Minibinder mutations against a Vibrionaceae NTP pyrophosphohydrolase

The target is an NTP pyrophosphohydrolase from Vibrionaceae: MQHFKGCKLVVHCNEQILTYKRDNISSISYPNCWDLPGGGREGNETPEDCALRELKEEFGIELCPSRIHYKQKVESHTGFGCAYFLAVTITESELREIQFGDEGQYWKLMDIETYLALPDAVPSNQQRIRGYLNL

The starting minibinder is: NLEKLRRILEILESMLSAFETGEDPRGQRPARKLAYRVTSPEDKARYQRVAQGTPAGIAALREKIEEVRRAIAAEEARLQ

A model of the two together, with the target as the first chain:
């Protein structure tokens, strides 16, 4: 049984990654920070299904699980929950089909180095990208 | 501040509108997503109830909307 609470997805397009700005409201975690696609597990989803469902819901991009080329289990601070950090690569044609949803302010393609240097990115994403890319 | 309050109000009113127009899902998905993101246990429980789509959940949504509207009015008065 795979126990996990949520997922984050690095979506590569060429040398950039898909990011979005979290809503600037005080009741949520990391308000107004730059984040990656992802969200909480629903039902008994696999990590792949969770990440791809979130990508479809919030960006309108539908991909099959075979497009995942990186998957890493990451430990929550409690040791009982975990999350998954995944990666896919999309084409420019798929990027042009983005339909940004209601979660967040706006999206941006961003150089990876730029994302890693942001003072207002979700810090766990930056740490996990560095691990993923052996930085 | 007013920008943050107005944004959350916009989100909540959109959810209520979805429930009132009978669209499927009737605001349940936005409520689940908000429940995931909020930090307070009280807000989590509220939006989990909203996500159920029951009359009690919709009443909890209306209550929160009025709370936010009052906060906006108070902030507008303070900034006059």
């Amino acid at each position: 049984m795979q126990h996990f609470k949520g997922c984050k997805l690095v979506v590569h397009c060429n040398e950039q990654i898909l990011t979005y700005k979290r809503d600037n409201i005080s009741s949520i975690s990391y308000p107004n920070c730059w984040d990656l696609p992802g969200g909480g597990r629903e039902g008994n989803e696999t990590p792949e299904d969770c990440a791809l469902r979130e990508l479809k819901e919030e960006f309108g991009i539908e991909l099959c699980p075979s497009r995942i080329h990186y998957k890493q289990k990451v430990e929550s601070h409690t040791g009982f929950g975990c999350a998954y950090f995944l990666a896919v690569t999309i084409t420019e044609s798929e990027l042009r089909e983005i339909q940004f949803g209601d979660e967040g302010q706006y999206w941006k393609l961003m150089d990876i180095e730029t994302y890693l240097a942001l003072p207002d990115a979700v810090p766990s994403n930056q740490q996990r990208i560095r691990g993923y890319l052996n930085l | 501040n007013l920008e943050k309050l107005r944004r959350i109000l916009e989100i909540l009113e959109s959810m209520l509108s979805a429930f009132e127009t009978g669209e499927d899902p009737r605001g349940q998905r936005p409520a689940r997503k908000l429940a995931y993101r909020v930090t307070s246990p009280e807000d989590k429980a509220r939006y989990q109830r909203v996500a159920q789509g029951t009359p009690a959940g919709i009443a909890a949504l209306r209550e929160k909307i009025e709370e936010v509207r009052r906060a906006i009015a108070a902030e507008e008065a303070r900034l006059q």

All structures and outcomes here are computed predictions, with no experimental confirmation.

Is R29Y+K33H a predicted binding upgrade over the parent, meaning the best design so far?

Result: No, it is a large predicted downgrade. In the parent's second helix, Arg29 rests against target Glu57, while Lys33 forms salt bridges with target Glu54, Glu57, Glu58 and Glu103. The mutant cannot be placed reliably on the target. Losing positive charge beside this acidic cluster is a plausible cause, though neither mutation can be singled out.

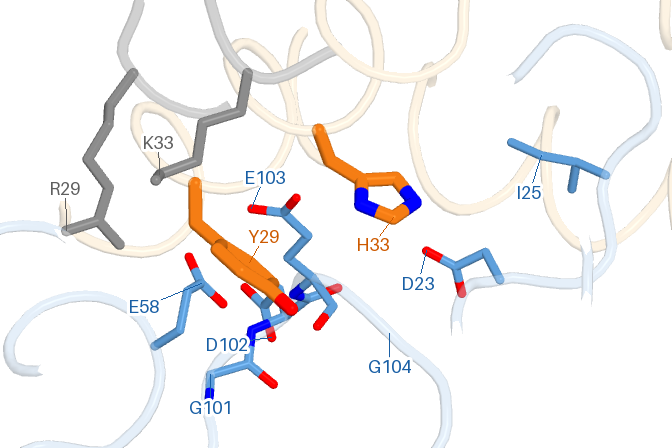
R29Y+K33H overlaid on the parent's pose near target Asp23, Glu58 and Glu103, with old side chains gray, new ones orange and target residues blue. Each close-up shows one of several predicted models, with close polar atoms joined by dashes; the discussion ignores those that don't recur across predictions.

Is D43Y predicted to enhance binding to the target?

Result: No, predicted binding falls sharply. Asp43, in the binder's third helix, only grazes target Ser27, yet with tyrosine there the binder's placement becomes uncertain. So marginal a contact does not explain the loss.

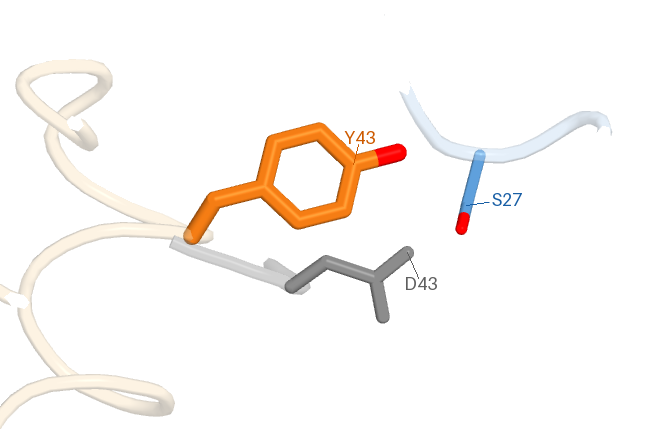
D43Y overlaid on the parent's pose beside target Ser27.

Is the R32Y+R37F mutant modelled as a stronger binder than the parent?

Result: No, it is modelled as far weaker. On the second helix, binder Arg32 pairs with target Glu42. Binder Arg37 forms salt bridges with target Asp23 and Glu103, lies against Ile28 and shares a backbone hydrogen bond with Ser29. The mutant has no dependable bound arrangement, perhaps because uncharged rings cannot replace those salt bridges.

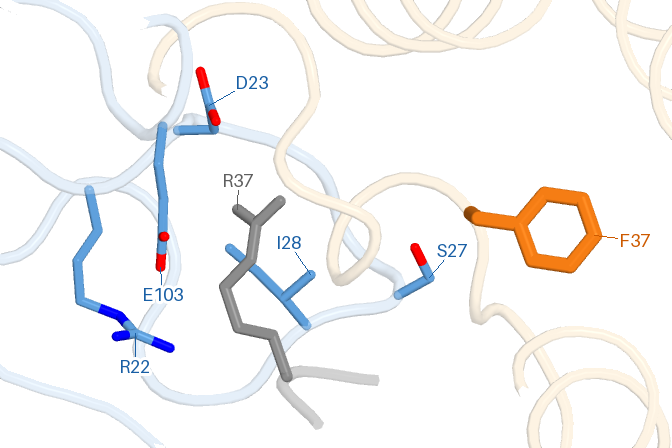
R37F overlaid on the parent's pose among target Asp23, Ile28 and Glu103.

Is R37M likely to make the binder stickier toward the target?

Result: No, it is predicted to be much less sticky, and how it docks is unclear. Methionine is long and flexible like arginine but cannot pair with target Asp23 or Glu103. As with phenylalanine, hydrophobic bulk seems a poor substitute for the charged tip of binder Arg37.

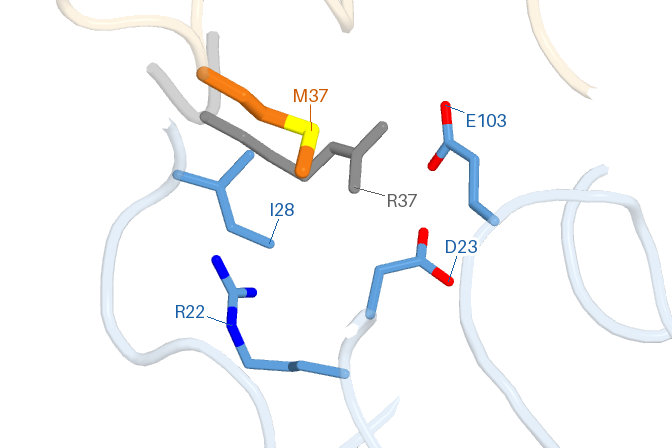
R37M with target Arg22, Asp23, Ile28 and Glu103.

Would I8E be expected to disrupt binding?

Result: No, it greatly enhances predicted binding, and I8E is carried forward. Ile8, in the binder's first helix, leans on target Ile25. Glutamate keeps that contact and adds a hydrogen bond to target Ser27, suggesting that a carbon stem with a polar tip suits this loop. Binder Ile11 also settles against target Asp23 and Ile25. There are apparent costs: binder Arg37 loses its salt bridge to target Asp23 and nears the positive target Lys8, and binder Thr39 loses a hydrogen bond to the backbone of target Ser27.

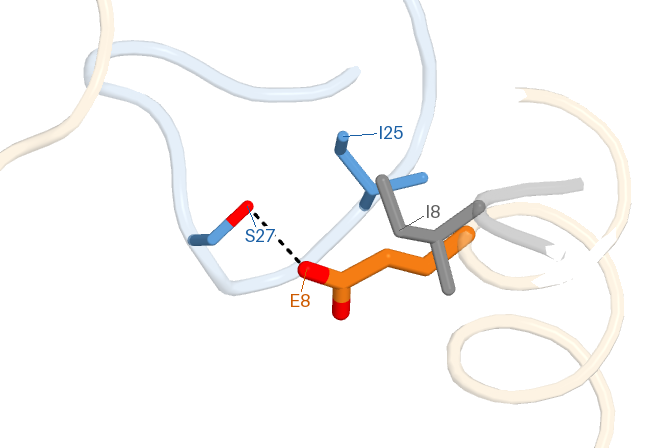
I8E with target Ile25 and Ser27.

What is the expected effect of R7K+Y36K on binding?

Result: It is expected to diminish binding greatly. In the parent, first-helix Arg7 pairs with target Asp23 and touches Ile25, while second-helix Tyr36 lies over target Gly39 and Gly40. The mutant yields no trustworthy pose. Lysine preserves the charge at position 7 but removes the ring at 36, and either mutation could contribute.

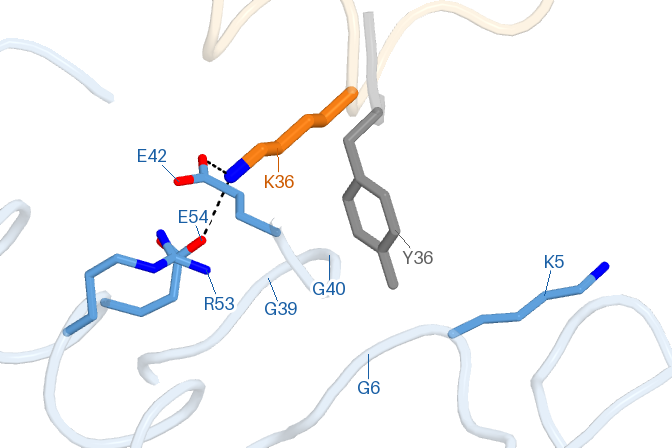
Y36K with target Gly39, Gly40, Glu42 and Arg53.

Is Y36Q a predicted upgrade over the parent?

Result: No, it is a predicted downgrade. Glutamine hydrogen bonds to the backbone of target Gly40 but gives up tyrosine's packing against Gly39 and Gly40. Glycines leave the backbone accessible, so a flat ring probably covers this strand better. Binder Lys33 also loses its packing against target Glu57, and binder Arg37 a salt bridge with target Asp35.

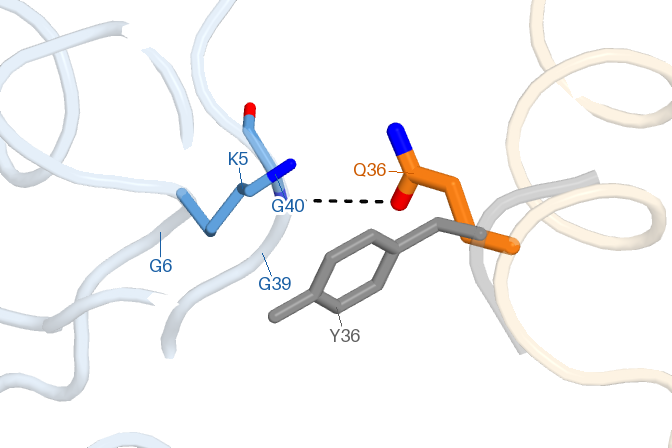
Y36Q with target Lys5, Gly6, Gly39 and Gly40.

Does K4Q enhance modelled binding?

Result: Yes, modelled binding improves, and K4Q joins I8E in the parent. Lys4, in the binder's first helix, simply rests on target Asn24. Glutamine keeps that contact, hydrogen bonds to Asn24 and reaches target Ile25, so a neutral amide appears to fit well here. Elsewhere, binder Arg26 gains a salt bridge with target Asp102, and binder Thr39 meets target Ile28. Binder Arg37 moves clear of the positive target Lys8 and Arg22, though it loses a hydrogen bond to target Tyr20.

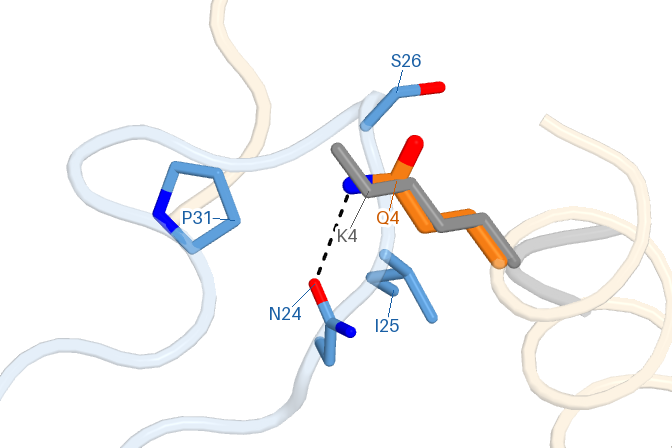
K4Q with target Asn24, Ile25, Ser26 and Pro31.

Is the K33H mutant predicted to bind more strongly than the parent?

Result: No, it is predicted to be far weaker. Binder Lys33's salt bridges to the target's glutamate cluster vanish, histidine finds no lasting contact, and the binder shifts position. Shorter and mostly uncharged, histidine probably lacks both the reach and the attraction that lysine supplies.

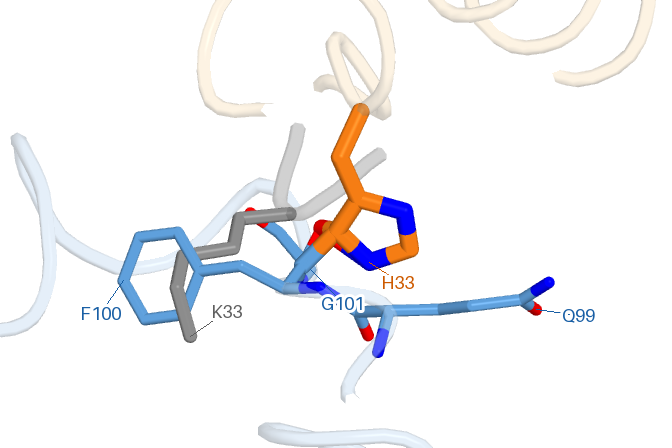
K33H near target Gln99, Phe100 and Gly101, with the parent overlaid on the mutant's pose.

Is Q4R+I11M likely to make the binder stickier?

Result: No, it is predicted to be much less sticky. Binder Arg4 keeps the hydrogen bond to target Asn24 and spreads onto Ser26 and Pro31, while binder Met11 holds target Ile25 but lets go of Asp23. Salt bridges from binder Arg7 to target Asp23 and from binder Arg26 to target Asp102 disappear, which may outweigh the added packing.

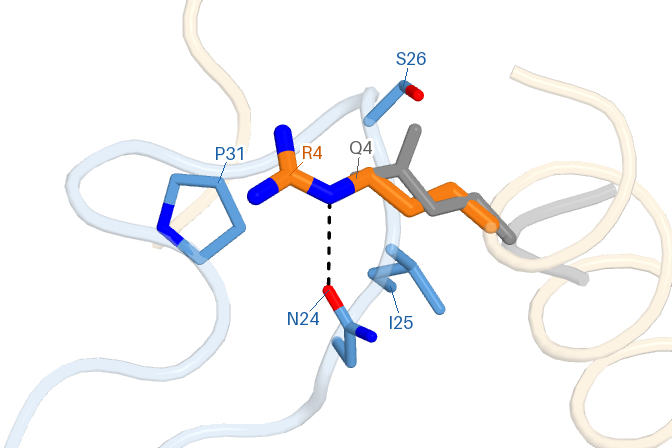
Q4R with target Asn24, Ile25, Ser26 and Pro31.

Would K33Y disrupt predicted binding?

Result: Yes, predicted binding is weakened. Tyrosine leans on target Glu103 but replaces none of lysine's salt bridges, and binder Arg37 loses its own bridge to Glu103. Taken with histidine, this points to positive charge as the valuable feature at binder position 33, even with target Arg53 nearby.

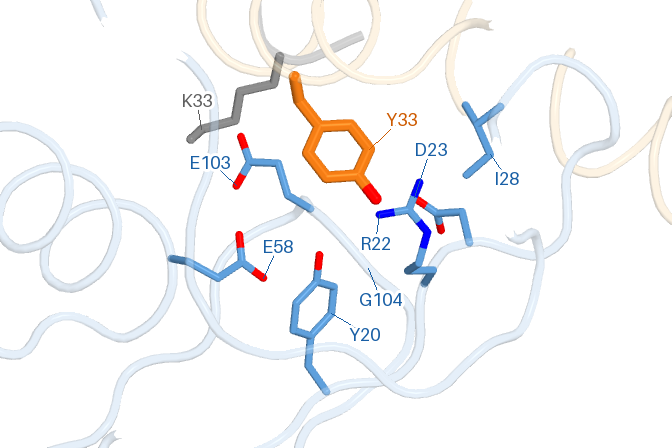
K33Y with target Arg22, Asp23, Glu58 and Glu103.

In short, what effect is Y36H expected to have?

Result: It is expected to diminish binding. The smaller ring still touches target Gly40 but no longer covers Gly39, and binder Arg26 loses its salt bridge to target Asp102. As with glutamine, the likely lesson is that this strand favors a broad aromatic face.

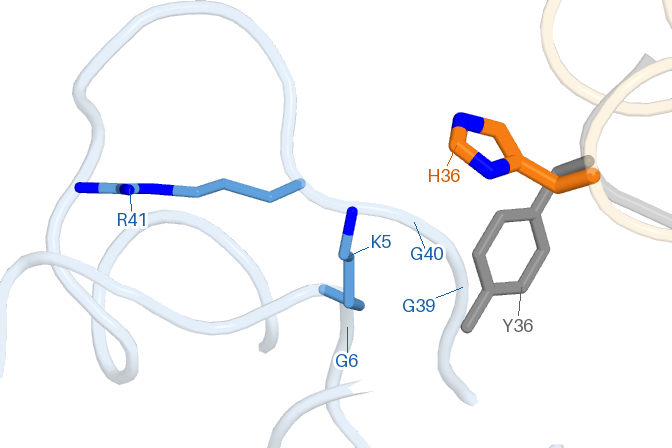
Y36H with target Gly39, Gly40 and Arg41.

Is I11L+L34V an upgrade in computed binding?

Result: No, it is computed to be a large downgrade, with no reliable placement on the target. In the parent, Ile11 sits against target Asp23 and Ile25, while second-helix Leu34 only brushes target Ile25 and Ile28. Both mutations keep hydrophobic character, so shape may matter, but the contacts do not reveal the cause.

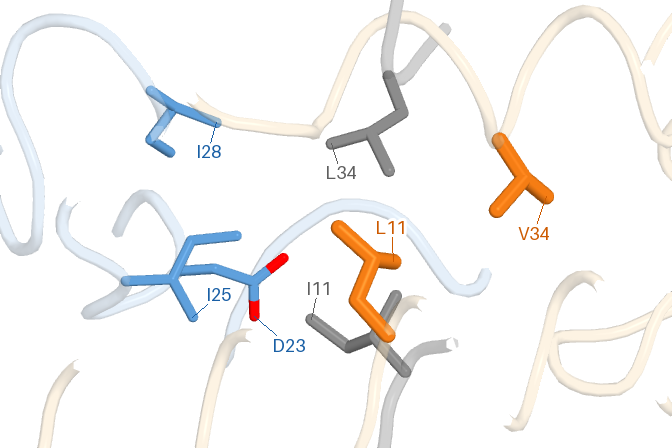
I11L+L34V overlaid on the parent's pose near target Asp23, Ile25 and Ile28.

Is the P30L+A60E mutant a stronger predicted binder than the parent?

Result: Yes, it is predicted to be stronger, and both mutations are carried forward. Pro30, in the binder's second helix, has no persistent target contact, whereas leucine reaches target Asp102. Position 60, in the fourth helix, makes no steady contact as alanine or glutamate. The new packing may help, as may removing a proline from a helix, but neither mutation is tested alone.

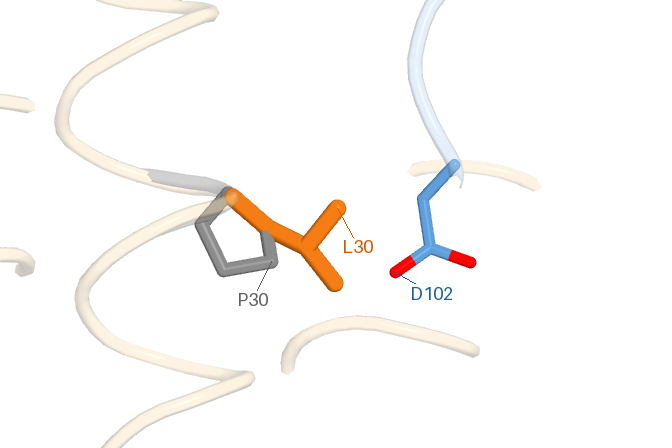
P30L with target Asp102.

Is Q4R+Y36K likely to make the binder stickier toward the target?

Result: No, it is expected to be far less sticky. Binder Arg4 again extends to target Ser26 and Pro31. Binder Lys36 leaves the target glycines to pair with Glu42, close to the positive target Arg53. Hydrogen bonds from binder Glu8 to target Ser27 and between the backbones of binder Arg37 and target Ser29 are lost. New salt bridges, including one from binder Arg32 to target Glu57, apparently cannot compensate.

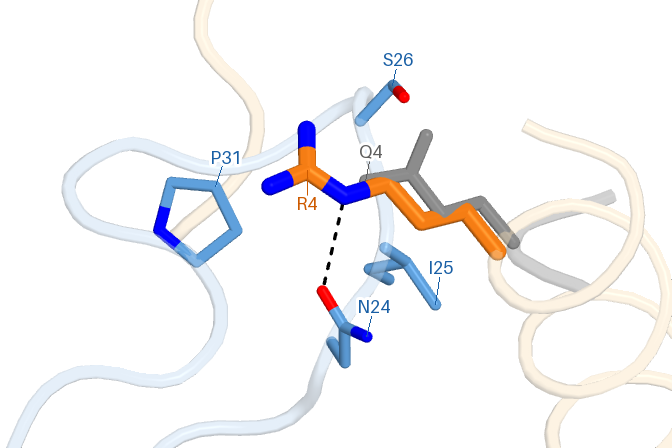
Q4R beside target Asn24, Ile25, Ser26 and Pro31.

Is Q4R+V38N likely to leave the binder stickier than the parent?

Result: No, predicted stickiness drops steeply. Binder Arg4 hydrogen bonds to target Asn24 and Ser26, and Asn38, in a binder loop, touches target Ser27 just as valine does. These contacts do not account for the decline.

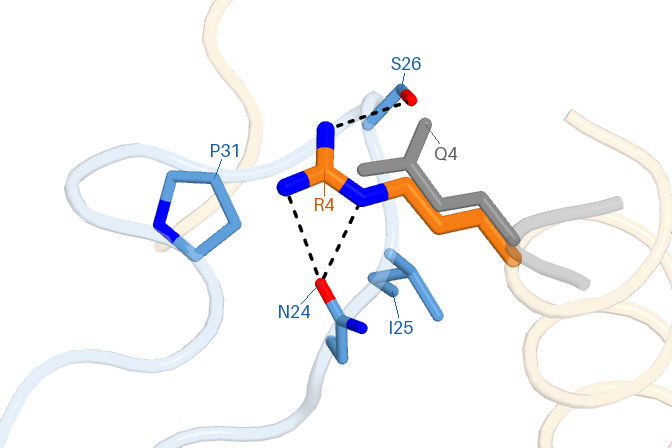
Q4R among target Asn24, Ile25, Ser26 and Pro31.

Would I11Y+K33Y be expected to disrupt binding?

Result: Yes, predicted binding is severely disrupted. Binder Tyr11 keeps contact with target Ile25 but loses Asp23. Binder Tyr33 trades lysine's salt bridges for a hydrogen bond to target Asp23 and contact with Glu103, while binder Arg37 loses its bridge to Asp23. Lost charge pairing again seems a likely contributor.

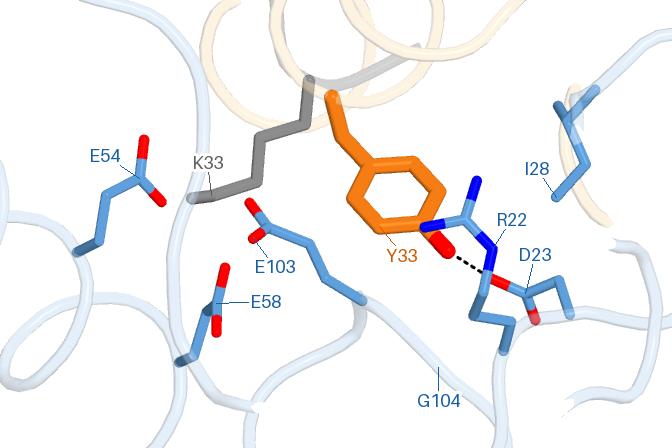
K33Y with target Asp23, Glu54, Glu58 and Glu103.

The best design overall is K4Q+I8E+P30L+A60E, predicted to bind far better than the start and with a confidently modelled interface: NLEQLRRELEILESMLSAFETGEDPRGQRLARKLAYRVTSPEDKARYQRVAQGTPAGIAELREKIEEVRRAIAAEEARLQ

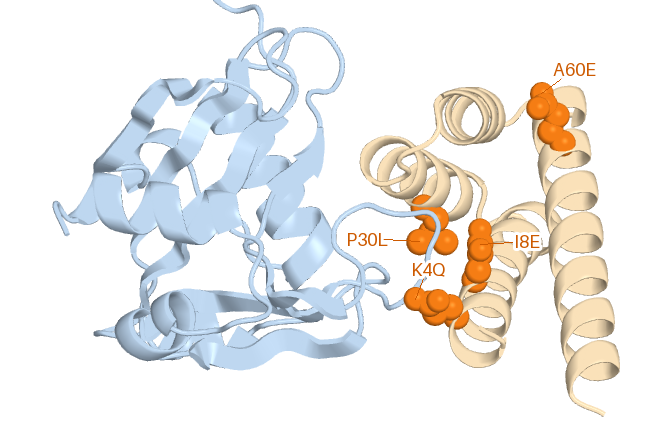
The final complex, with the target pale blue, the binder pale orange and side chains that differ from the start as orange spheres.

What does this target want from a binder?

The predictions favor long, positive side chains on the binder's second helix: Lys33 for target Glu54, Glu57, Glu58 and Glu103, and Arg37 for target Asp23 and Glu103. Binder Arg26 and Arg32 add salt bridges to target Asp102 and Glu42, respectively, and the broad ring of Tyr36 is preferred over target Gly39 and Gly40. Along the target loop from Asp23 to Ser29, the predictions favor binder Gln4 and Glu8, which combine packing with hydrogen bonds, supported by Arg7's charge, Ile11's hydrophobic surface and Thr39's backbone. Binder Leu30 and Glu60 are favored as a pair.

The predictions argue against neutral residues at binder positions 33 and 37, smaller replacements for Tyr36, and tyrosine at 43. Every mutant with arginine at 4 or a replacement for Ile11 also fares much worse, although each carries a second mutation that may share the blame.